Nanobody mutations at the surface of a LuxR-type helix-turn-helix domain

This site asks a binder to handle charge and hydrophobicity side by side: an extended N-terminal segment and a pair of helical arginines flank a small nonpolar patch, with acidic residues nearby. The target is an HTH luxR-type domain-containing protein from Actinomycetes.

Target sequence: MVGKPVLDEEDLRLLRLLAAGLPLETVARQLGLSERTVRRRIRAVCDRLGVNAPIQAVVWAVRRGML

Starting nanobody: QVQLQESGGGLVQAGGSLRLSCAASGSISSLITSGWYRQAPGKQRELLASILSDGRTFYADSVKDRFTISRDNAKNTVYLQINSLKPEDTAVYYCNSYSRRSGGELWEYWGQGTQVTVSS

A model of the two together, with the target as the first chain:
């Protein structure tokens, strides 16, 4: 089977911040992004992983040893 | 590239056991995690168990008392021992692996699957 990319370093950094339980405002500040941009990136990660909520993306990654 | 090949599926009576094997070849030094999944007709594919390169394991609650994931590094093979099988365990079982490539990107690889059928 041919492999496919699933997450990059920026996705992982975002997920680590979410896993730390930080408010979205703080996540955005630490990433140097607007809250709107952070929300858009969270949605893109969730869509790529086939999950519906940010916590599900974090769980997805933890169960696969990525965090 | 990584190639994964499952084996060990088949028809088994309820209460029985099987050992599924997933042999990995190719660029396997970059693998960080291997896992076993299953998909029954009409249902979503679900993660059953994973094993990390450092030996840590995870199990889904639905199977943690009956299934055991393990790895033989000499054979580059990950196993799933599936015990006390029930008709509801009937599914195609898949192994997968994740690798971390240069640049930090995570890649996903799948085997083709092996059928497990549990008769009552």
């Amino acid at each position: 089977m041919v492999g496919k990319p699933v997450l990059d370093e920026e996705d992982l950094r975002l997920l680590r911040l979410l896993a730390a339980g930080l408010p979205l405002e703080t996540v955005a500040r630490q990433l140097g992004l607007s809250e709107r941009t952070v929300r858009r990136r969270i949605r893109a990660v969730c869509d790529r992983l086939g999950v519906n909520a940010p916590i599900q993306a974090v769980v997805w990654a933890v169960r696969r040893g990525m965090l | 590239q990584v190639q994964l090949q499952e084996s060990g599926g088949g028809l088994v009576q309820a209460g029985g056991s099987l050992r599924l094997s997933c042999a990995a070849s190719g660029s396997i030094s970059s693998l960080i995690t291997s896992g076993w999944y299953r998909q029954a007709p009409g249902k979503q594919r679900e993660l059953l168990a994973s094993i990390l390169s450092d030996g840590r394991t995870f199990y889904a609650d639905s199977v943690k008392d009956r299934f055991t994931i393990s790895r033989d590094n000499a054979k580059n093979t990950v196993y799933l021992q599936i015990n006390s099988l029930k008709p509801e365990d009937t599914a195609v079982y898949y192994c997968n692996s994740y690798s971390r490539r240069s640049g930090g990107e995570l890649w996903e690889y799948w085997g083709q699957g092996t059928q497990v059928t549990v008769s009552s």

Numbering is sequential along each chain, with no antibody scheme applied. Every structure and binding outcome here is computed, and none is measured. Each mutant is made from and compared with the reference, the best nanobody so far, and its mutations are kept only if it becomes the new reference.

The first mutant is Arg100Lys/Leu106Glu, in CDR3. Arg100 forms a salt bridge with target Glu9, while Leu106 packs on target Leu7, Leu12 and Met66 and makes backbone hydrogen bonds to Val6 and Leu7. Predicted binding is much weaker, and no reliable pose emerges. A carboxylate among nonpolar side chains is a plausible cause, although the two mutations are not separated.

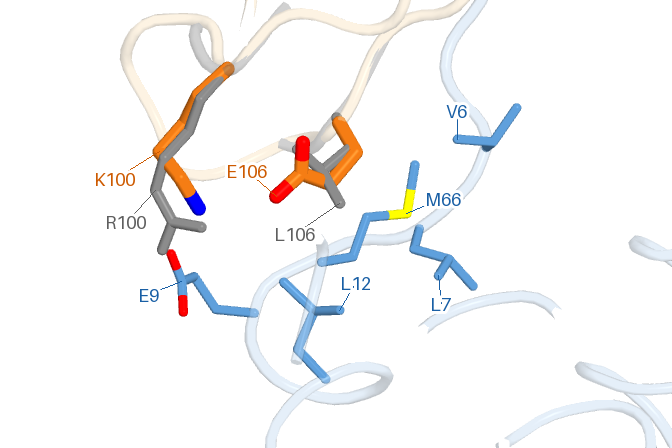
Leu106Glu and Arg100Lys with target Val6, Leu7, Glu9, Leu12 and Met66, showing old side chains in gray, new ones in orange and target residues in blue. Each close-up shows one of several predicted models, with close polar atoms joined by dashes; the text counts only contacts that most of the models share.

Ser50Glu changes a CDR2 residue that hydrogen-bonds to the backbone of target Arg63. The mutant is predicted to bind worse. Glu50 forms salt bridges with target Arg63 and Arg64, but the backbone bond disappears, as do the binder's Leu52 contact with Gly65 and its Tyr98 hydrogen bond to Arg64. The longer side chain probably disturbs the fit more than charge pairing can repay.

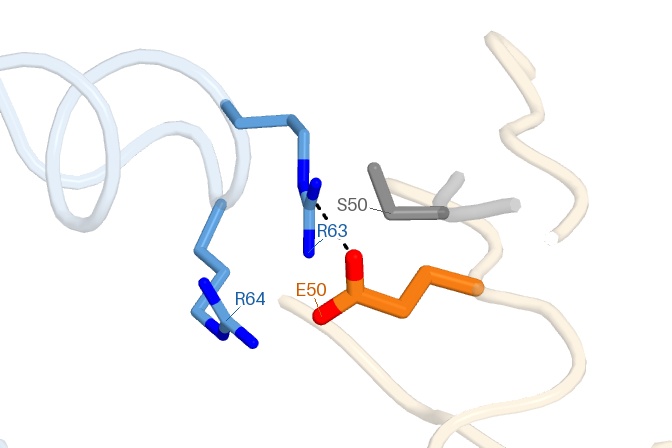
Ser50Glu with target Arg63 and Arg64.

Tyr98Phe removes the hydroxyl from a CDR3 ring that packs on target Val6, Trp60, Arg64 and Met66 and hydrogen-bonds to Arg64. The mutation is predicted to be deleterious. Phe98 keeps the packing but cannot form the hydrogen bond, suggesting that a polar tip is useful beside the arginine.

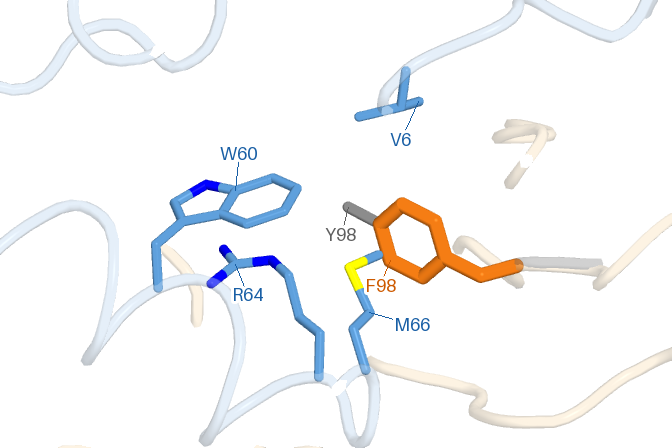
Tyr98Phe with target Val6, Trp60, Arg64 and Met66.

Ile32Thr alters a CDR1 residue that only grazes target Gly65 and Met66. The change is predicted to be neutral, and the reference stands. Thr32 still brushes Met66, and some CDR3 packing shifts. With so little contact here, polarity apparently matters little.

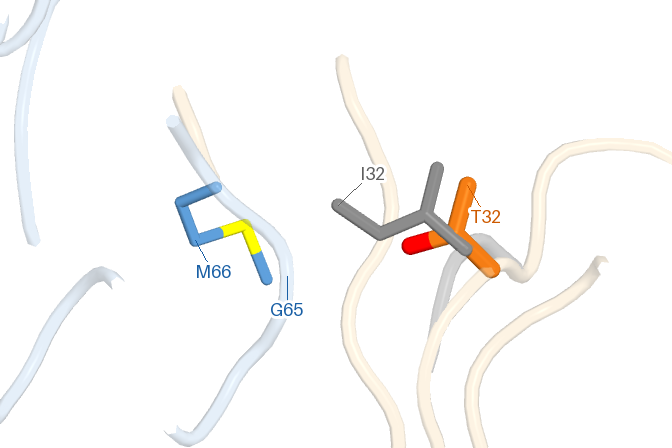
Ile32Thr with target Gly65 and Met66.

Glu108Asp shortens a CDR3 residue that packs on target Lys4 and Val6 and engages Lys4 through both a backbone hydrogen bond and a salt bridge. Predicted affinity decreases sharply. Asp108 keeps the main-chain pairing and bonds to the Lys4 backbone, but loses the salt bridge and packing with that residue. The charge is unchanged, so reach is the likely issue.

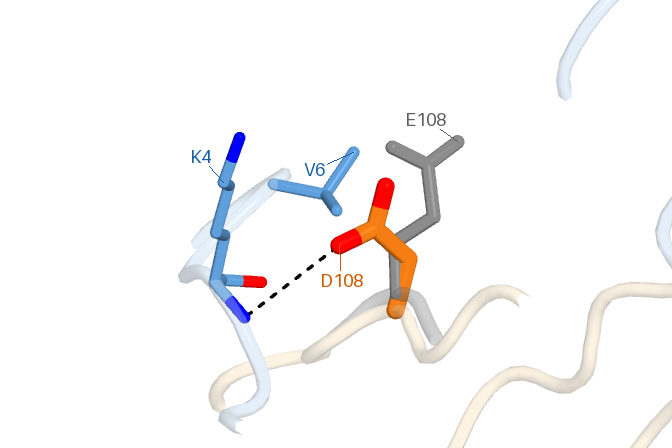
Glu108Asp with target Lys4 and Val6.

Glu105Thr replaces a CDR3 residue resting on target Pro5. This mutant is predicted to bind better and becomes the reference. Thr105 rests on the same proline, so the contacts do not explain the gain. Threonine's branched side chain may suit an extended backbone, and removing a negative charge near target Asp8 may also help.

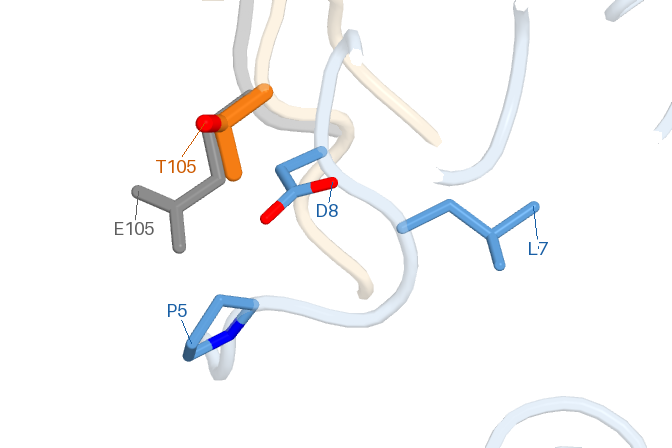
Glu105Thr with target Pro5, Leu7 and Asp8.

In Gly104His/Trp107Asp, both sites lie in CDR3. Gly104 skims target Leu7, Asp8, Glu9 and Leu12, and Trp107 covers target Gly3, Lys4 and Pro5. The pair is predicted to be severely damaging, and the complex cannot be modelled with confidence. Losing the broad indole surface, crowding the glycine position, or both could be responsible.

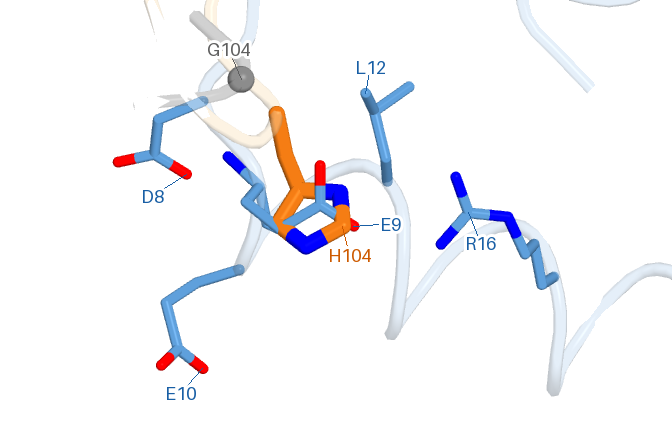
Gly104His, overlaid on the reference pose, with target Asp8, Glu9, Glu10, Leu12 and Arg16.

Tyr98Gln substitutes an amide for the ring lying against target Val6, Trp60, Arg64 and Met66. Predicted binding is far weaker. Gln98 still meets Arg64 and Met66 but no longer reaches Val6 or Trp60. Hydrogen-bonding capacity seems a poor substitute for an aromatic surface that spans the patch.

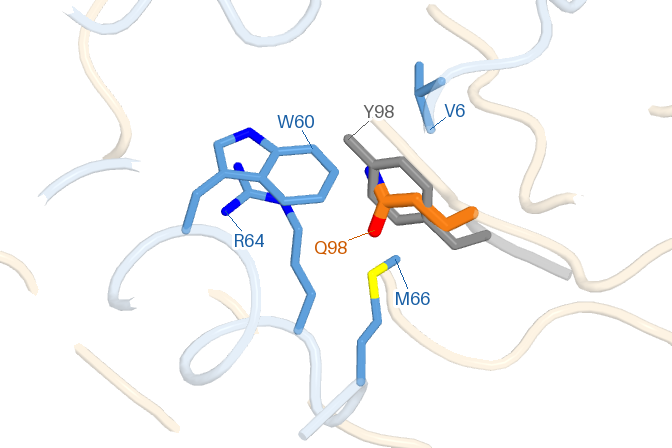
Tyr98Gln with target Val6, Trp60, Arg64 and Met66.

Thr105Gly/Tyr109Ser trims two CDR3 side chains, which pack on target Pro5 and Gly3, respectively. The result is a large decrease in predicted affinity. The Gly105 backbone hydrogen-bonds to target Glu9, but Ser109 makes no lasting contact, and binder Glu108 loses its backbone pairing with Lys4. Together the mutations probably loosen the loop's hold on the N-terminal strand.

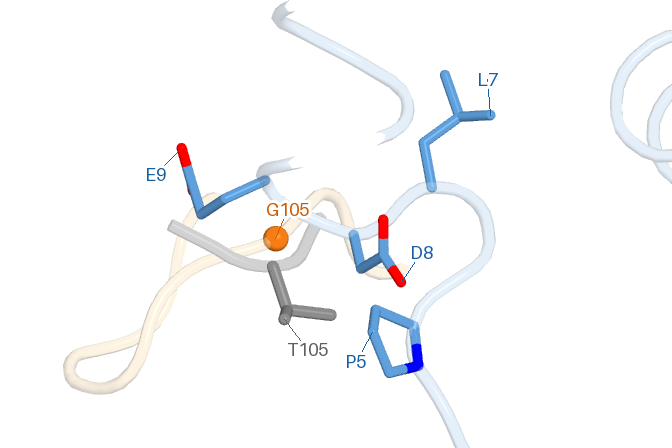
Thr105Gly with target Pro5, Leu7, Asp8 and Glu9.

Tyr98Arg places a positive charge where the tyrosine meets target Val6, Trp60, Arg64 and Met66. The mutant is predicted to bind far worse and has no dependable pose. A cation would be poorly solvated in this largely nonpolar setting and would likely be repelled by Arg64.

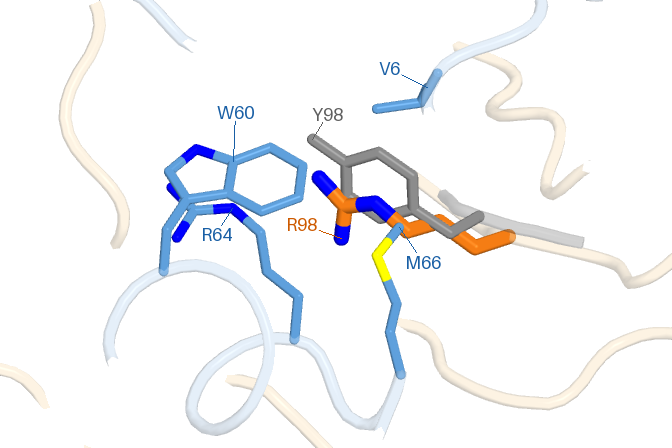
Tyr98Arg with target Val6, Trp60, Arg64 and Met66.

Thr33Asn/Leu106Asn spans CDR1 and CDR3. Thr33 packs on target Arg64 and hydrogen-bonds to its backbone, while Leu106 pairs with the target strand and contacts Leu12 and Met66. Predicted binding is weaker. Asn33 keeps only the packing. Asn106 retains the strand pairing and adds a bond to the Leu7 backbone, but gives up Leu12. Either loss could account for the decline.

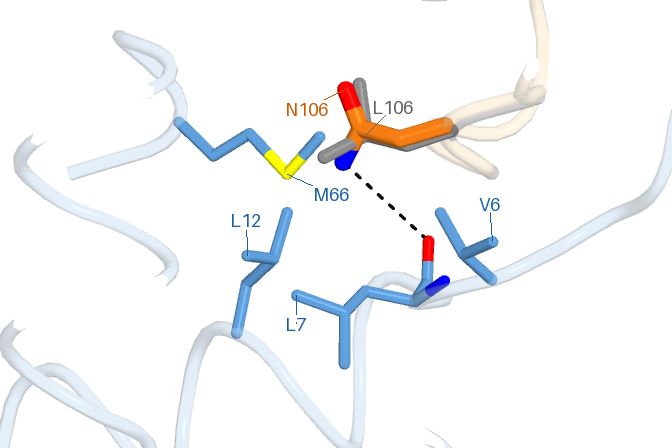
Leu106Asn with target Val6, Leu7, Leu12 and Met66.

Ser50Tyr/Gly104Arg enlarges two small residues, the serine bonded to the backbone of target Arg63 and the glycine lightly touching the region around target Glu9. The combination is predicted to be strongly deleterious. Tyr50 hydrogen-bonds to target Arg64 and Arg104 forms a salt bridge with Glu9, yet the Arg63 backbone bond is gone and binder Tyr98 loses Val6. Added bulk at either site may displace better-fitting contacts.

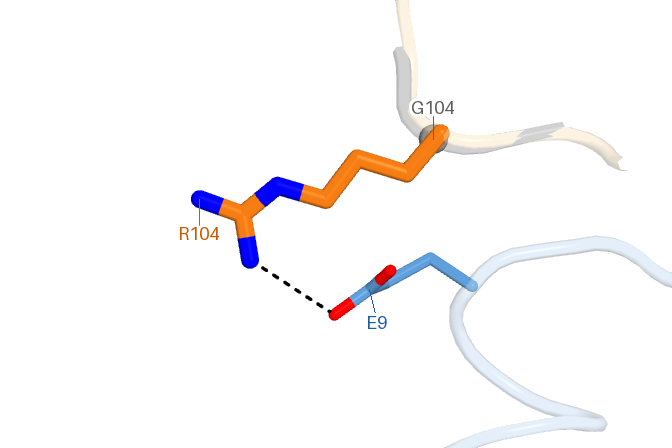
Gly104Arg with target Glu9.

Thr105Ala/Leu106Lys changes neighbors that pack on target Pro5 and on target Leu12 and Met66, respectively. Predicted affinity decreases steeply. Ala105 leaves Pro5 and merely brushes target Leu7 and Asp8. Lys106 preserves the leucine's backbone bonds and packing, but brings a charge to a hydrophobic surface. That desolvation cost and the lost proline contact may both contribute.

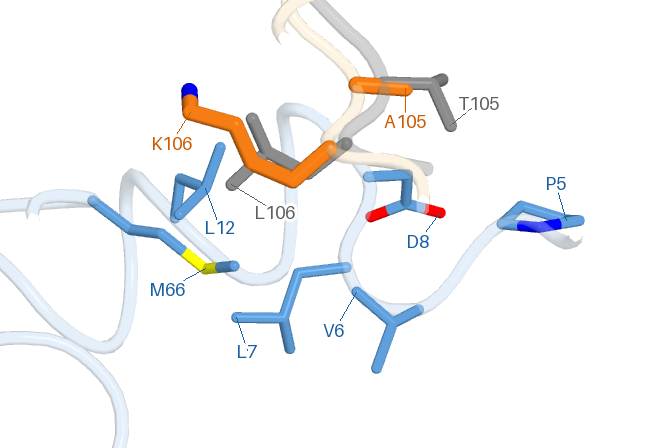
Leu106Lys and Thr105Ala with target Pro5, Val6, Leu7, Asp8, Leu12 and Met66.

Trp107Met exchanges the indole over target Gly3, Lys4 and Pro5 for a flexible chain. The mutation is predicted to be damaging. Met107 touches the same residues, although binder Glu108 no longer packs on Lys4. The contacts say little about the decline, but a flat, rigid ring probably covers this stretch more effectively.

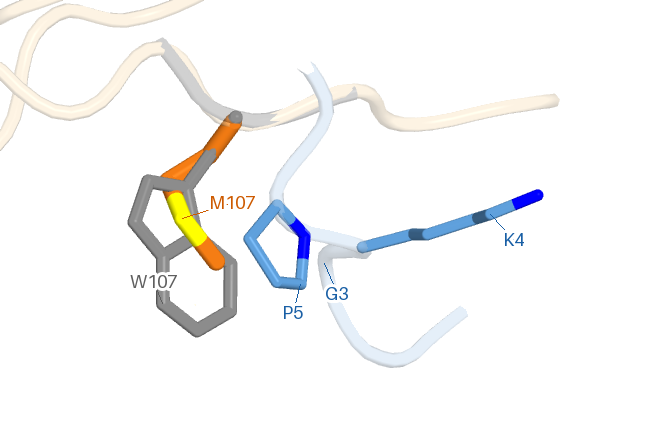
Trp107Met with target Gly3, Lys4 and Pro5.

Phe58Trp/Leu106Ile modifies the CDR2 ring lying on target Arg63 and the CDR3 leucine against target Leu12 and Met66. Predicted binding is stronger, and this mutant takes over as the reference. Trp58 stays on Arg63, while Ile106 keeps the leucine's contacts and also packs on target Val6 and Leu7. A larger aromatic face suits arginine and isoleucine favors strand geometry, so either mutation may supply the gain.

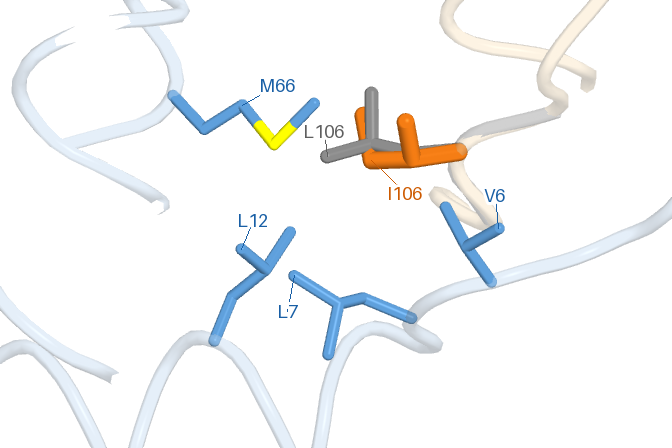
Leu106Ile with target Val6, Leu7, Leu12 and Met66.

Ile32Val/Trp107Pro combines changes to the isoleucine at the fringe of target Gly65 and Met66 and the tryptophan on target Gly3, Lys4 and Pro5. The mutant is predicted to bind much worse, with no credible pose. Proline is the likelier cause, since threonine at position 32 is tolerated in the predictions. It removes the aromatic ring and constrains the backbone between two residues that pair with the target strand.

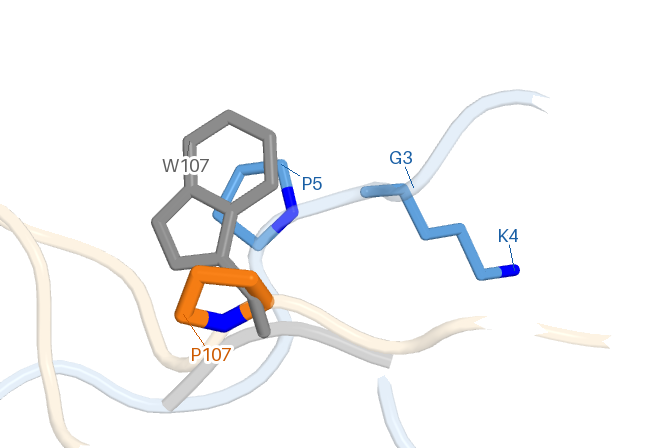
Trp107Pro, overlaid on the reference pose, with target Gly3, Lys4 and Pro5.

In Thr33Ser/Trp107Tyr, the threonine packs on target Arg64, without a hydrogen bond in the current reference, and the tryptophan covers target Gly3, Lys4 and Pro5. The pair is predicted to be beneficial and is carried forward as the reference. Ser33 hydrogen-bonds to the Arg64 backbone, and Tyr107 maintains the aromatic cover. Binder Ile32, Leu52 and Tyr109 gain packing on target Met66, Arg64 and Val2, respectively, while binder Ile106 loses its packing on Leu7. The smaller side chains may allow closer seating, though neither is tested alone.

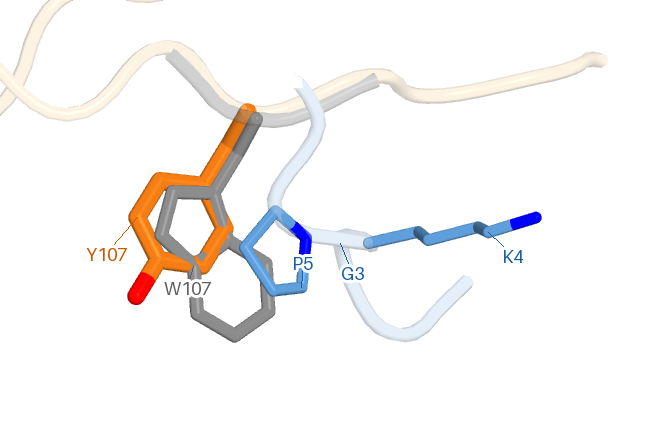
Trp107Tyr with target Gly3, Lys4 and Pro5.

Ser33Arg/Tyr109His replaces the serine bonded to the backbone of target Arg64 and the tyrosine packed on target Val2 and Gly3. Predicted affinity decreases substantially. Arg33 puts a like charge beside Arg64, and His109 makes only glancing contact with Gly3. Binder Tyr37, Ser50 and Trp58 also lose contacts with the target arginines, consistent with repulsion and crowding there, though the lost N-terminal packing may share the blame.

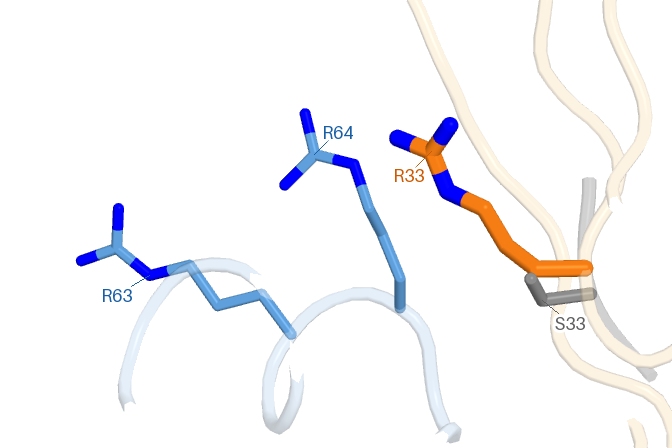
Ser33Arg with target Arg63 and Arg64.

Ser33Ala/Gly104Trp removes the hydroxyl bonded to the backbone of target Arg64 and adds a ring at the glycine near target Glu9. The mutant is predicted to bind far worse. Ala33 packs on Arg64 without the hydrogen bond, and Trp104 packs on Glu9, while binder Ile32 and Thr105 lose target Met66 and Asp8, respectively. Both the missing bond and strain from replacing glycine are plausible causes.

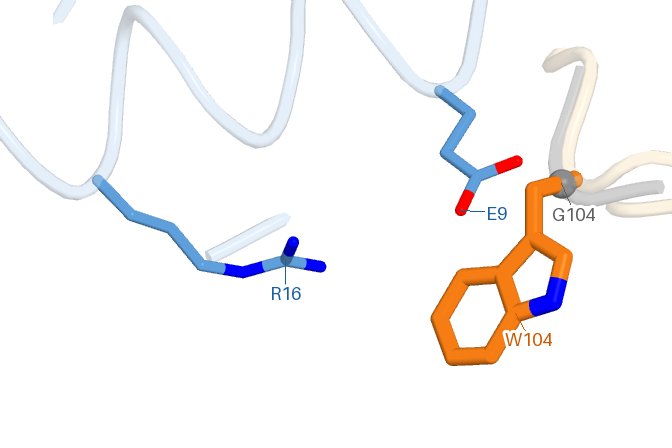
Gly104Trp with target Glu9 and Arg16.

The best design overall carries Thr33Ser/Phe58Trp/Glu105Thr/Leu106Ile/Trp107Tyr. Its interface is modelled with confidence, and it is predicted to bind far better than the starting nanobody.

Final nanobody: QVQLQESGGGLVQAGGSLRLSCAASGSISSLISSGWYRQAPGKQRELLASILSDGRTWYADSVKDRFTISRDNAKNTVYLQINSLKPEDTAVYYCNSYSRRSGGTIYEYWGQGTQVTVSS

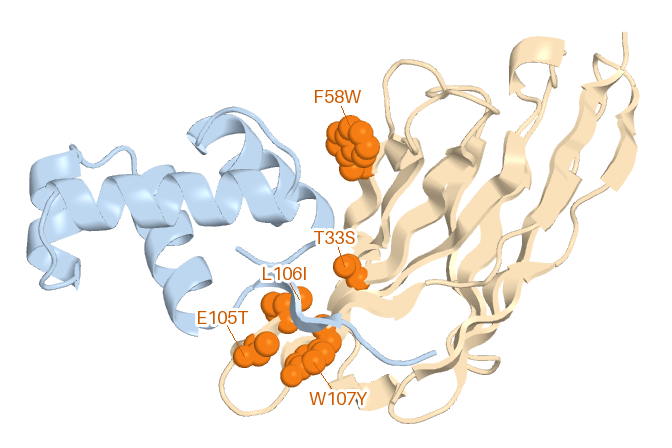
The final complex, with the target in pale blue, the binder in pale orange and side chains that differ from the start as orange spheres.

The predictions favor a CDR3 that pairs with the target's N-terminal strand through the backbones of binder positions 106 and 108. Along it, they favor threonine at 105 on target Pro5, a branched hydrophobic residue at 106 against Leu12 and Met66, an aromatic ring at 107 over Gly3 to Pro5, glutamate over aspartate at 108, and tyrosine at 109 beside Val2 and Gly3. Binder position 98 is best served by tyrosine, which spans target Val6, Trp60, Arg64 and Met66. Around target Arg63 and Arg64, the preferred arrangement is small hydroxyl side chains at binder positions 33 and 50, bonded to the target backbone, with an aromatic face at 58.

The predictions argue against a nonaromatic residue at 98 or 107, a polar or charged one at 106, bulk at 50 or 104, and positive charge next to target Arg64. The evidence at 33, 58, 104, 106 and 109 comes only from paired mutations and is less certain. New salt bridges at this site bring no predicted gain in mutants that also give up backbone hydrogen bonds and close packing.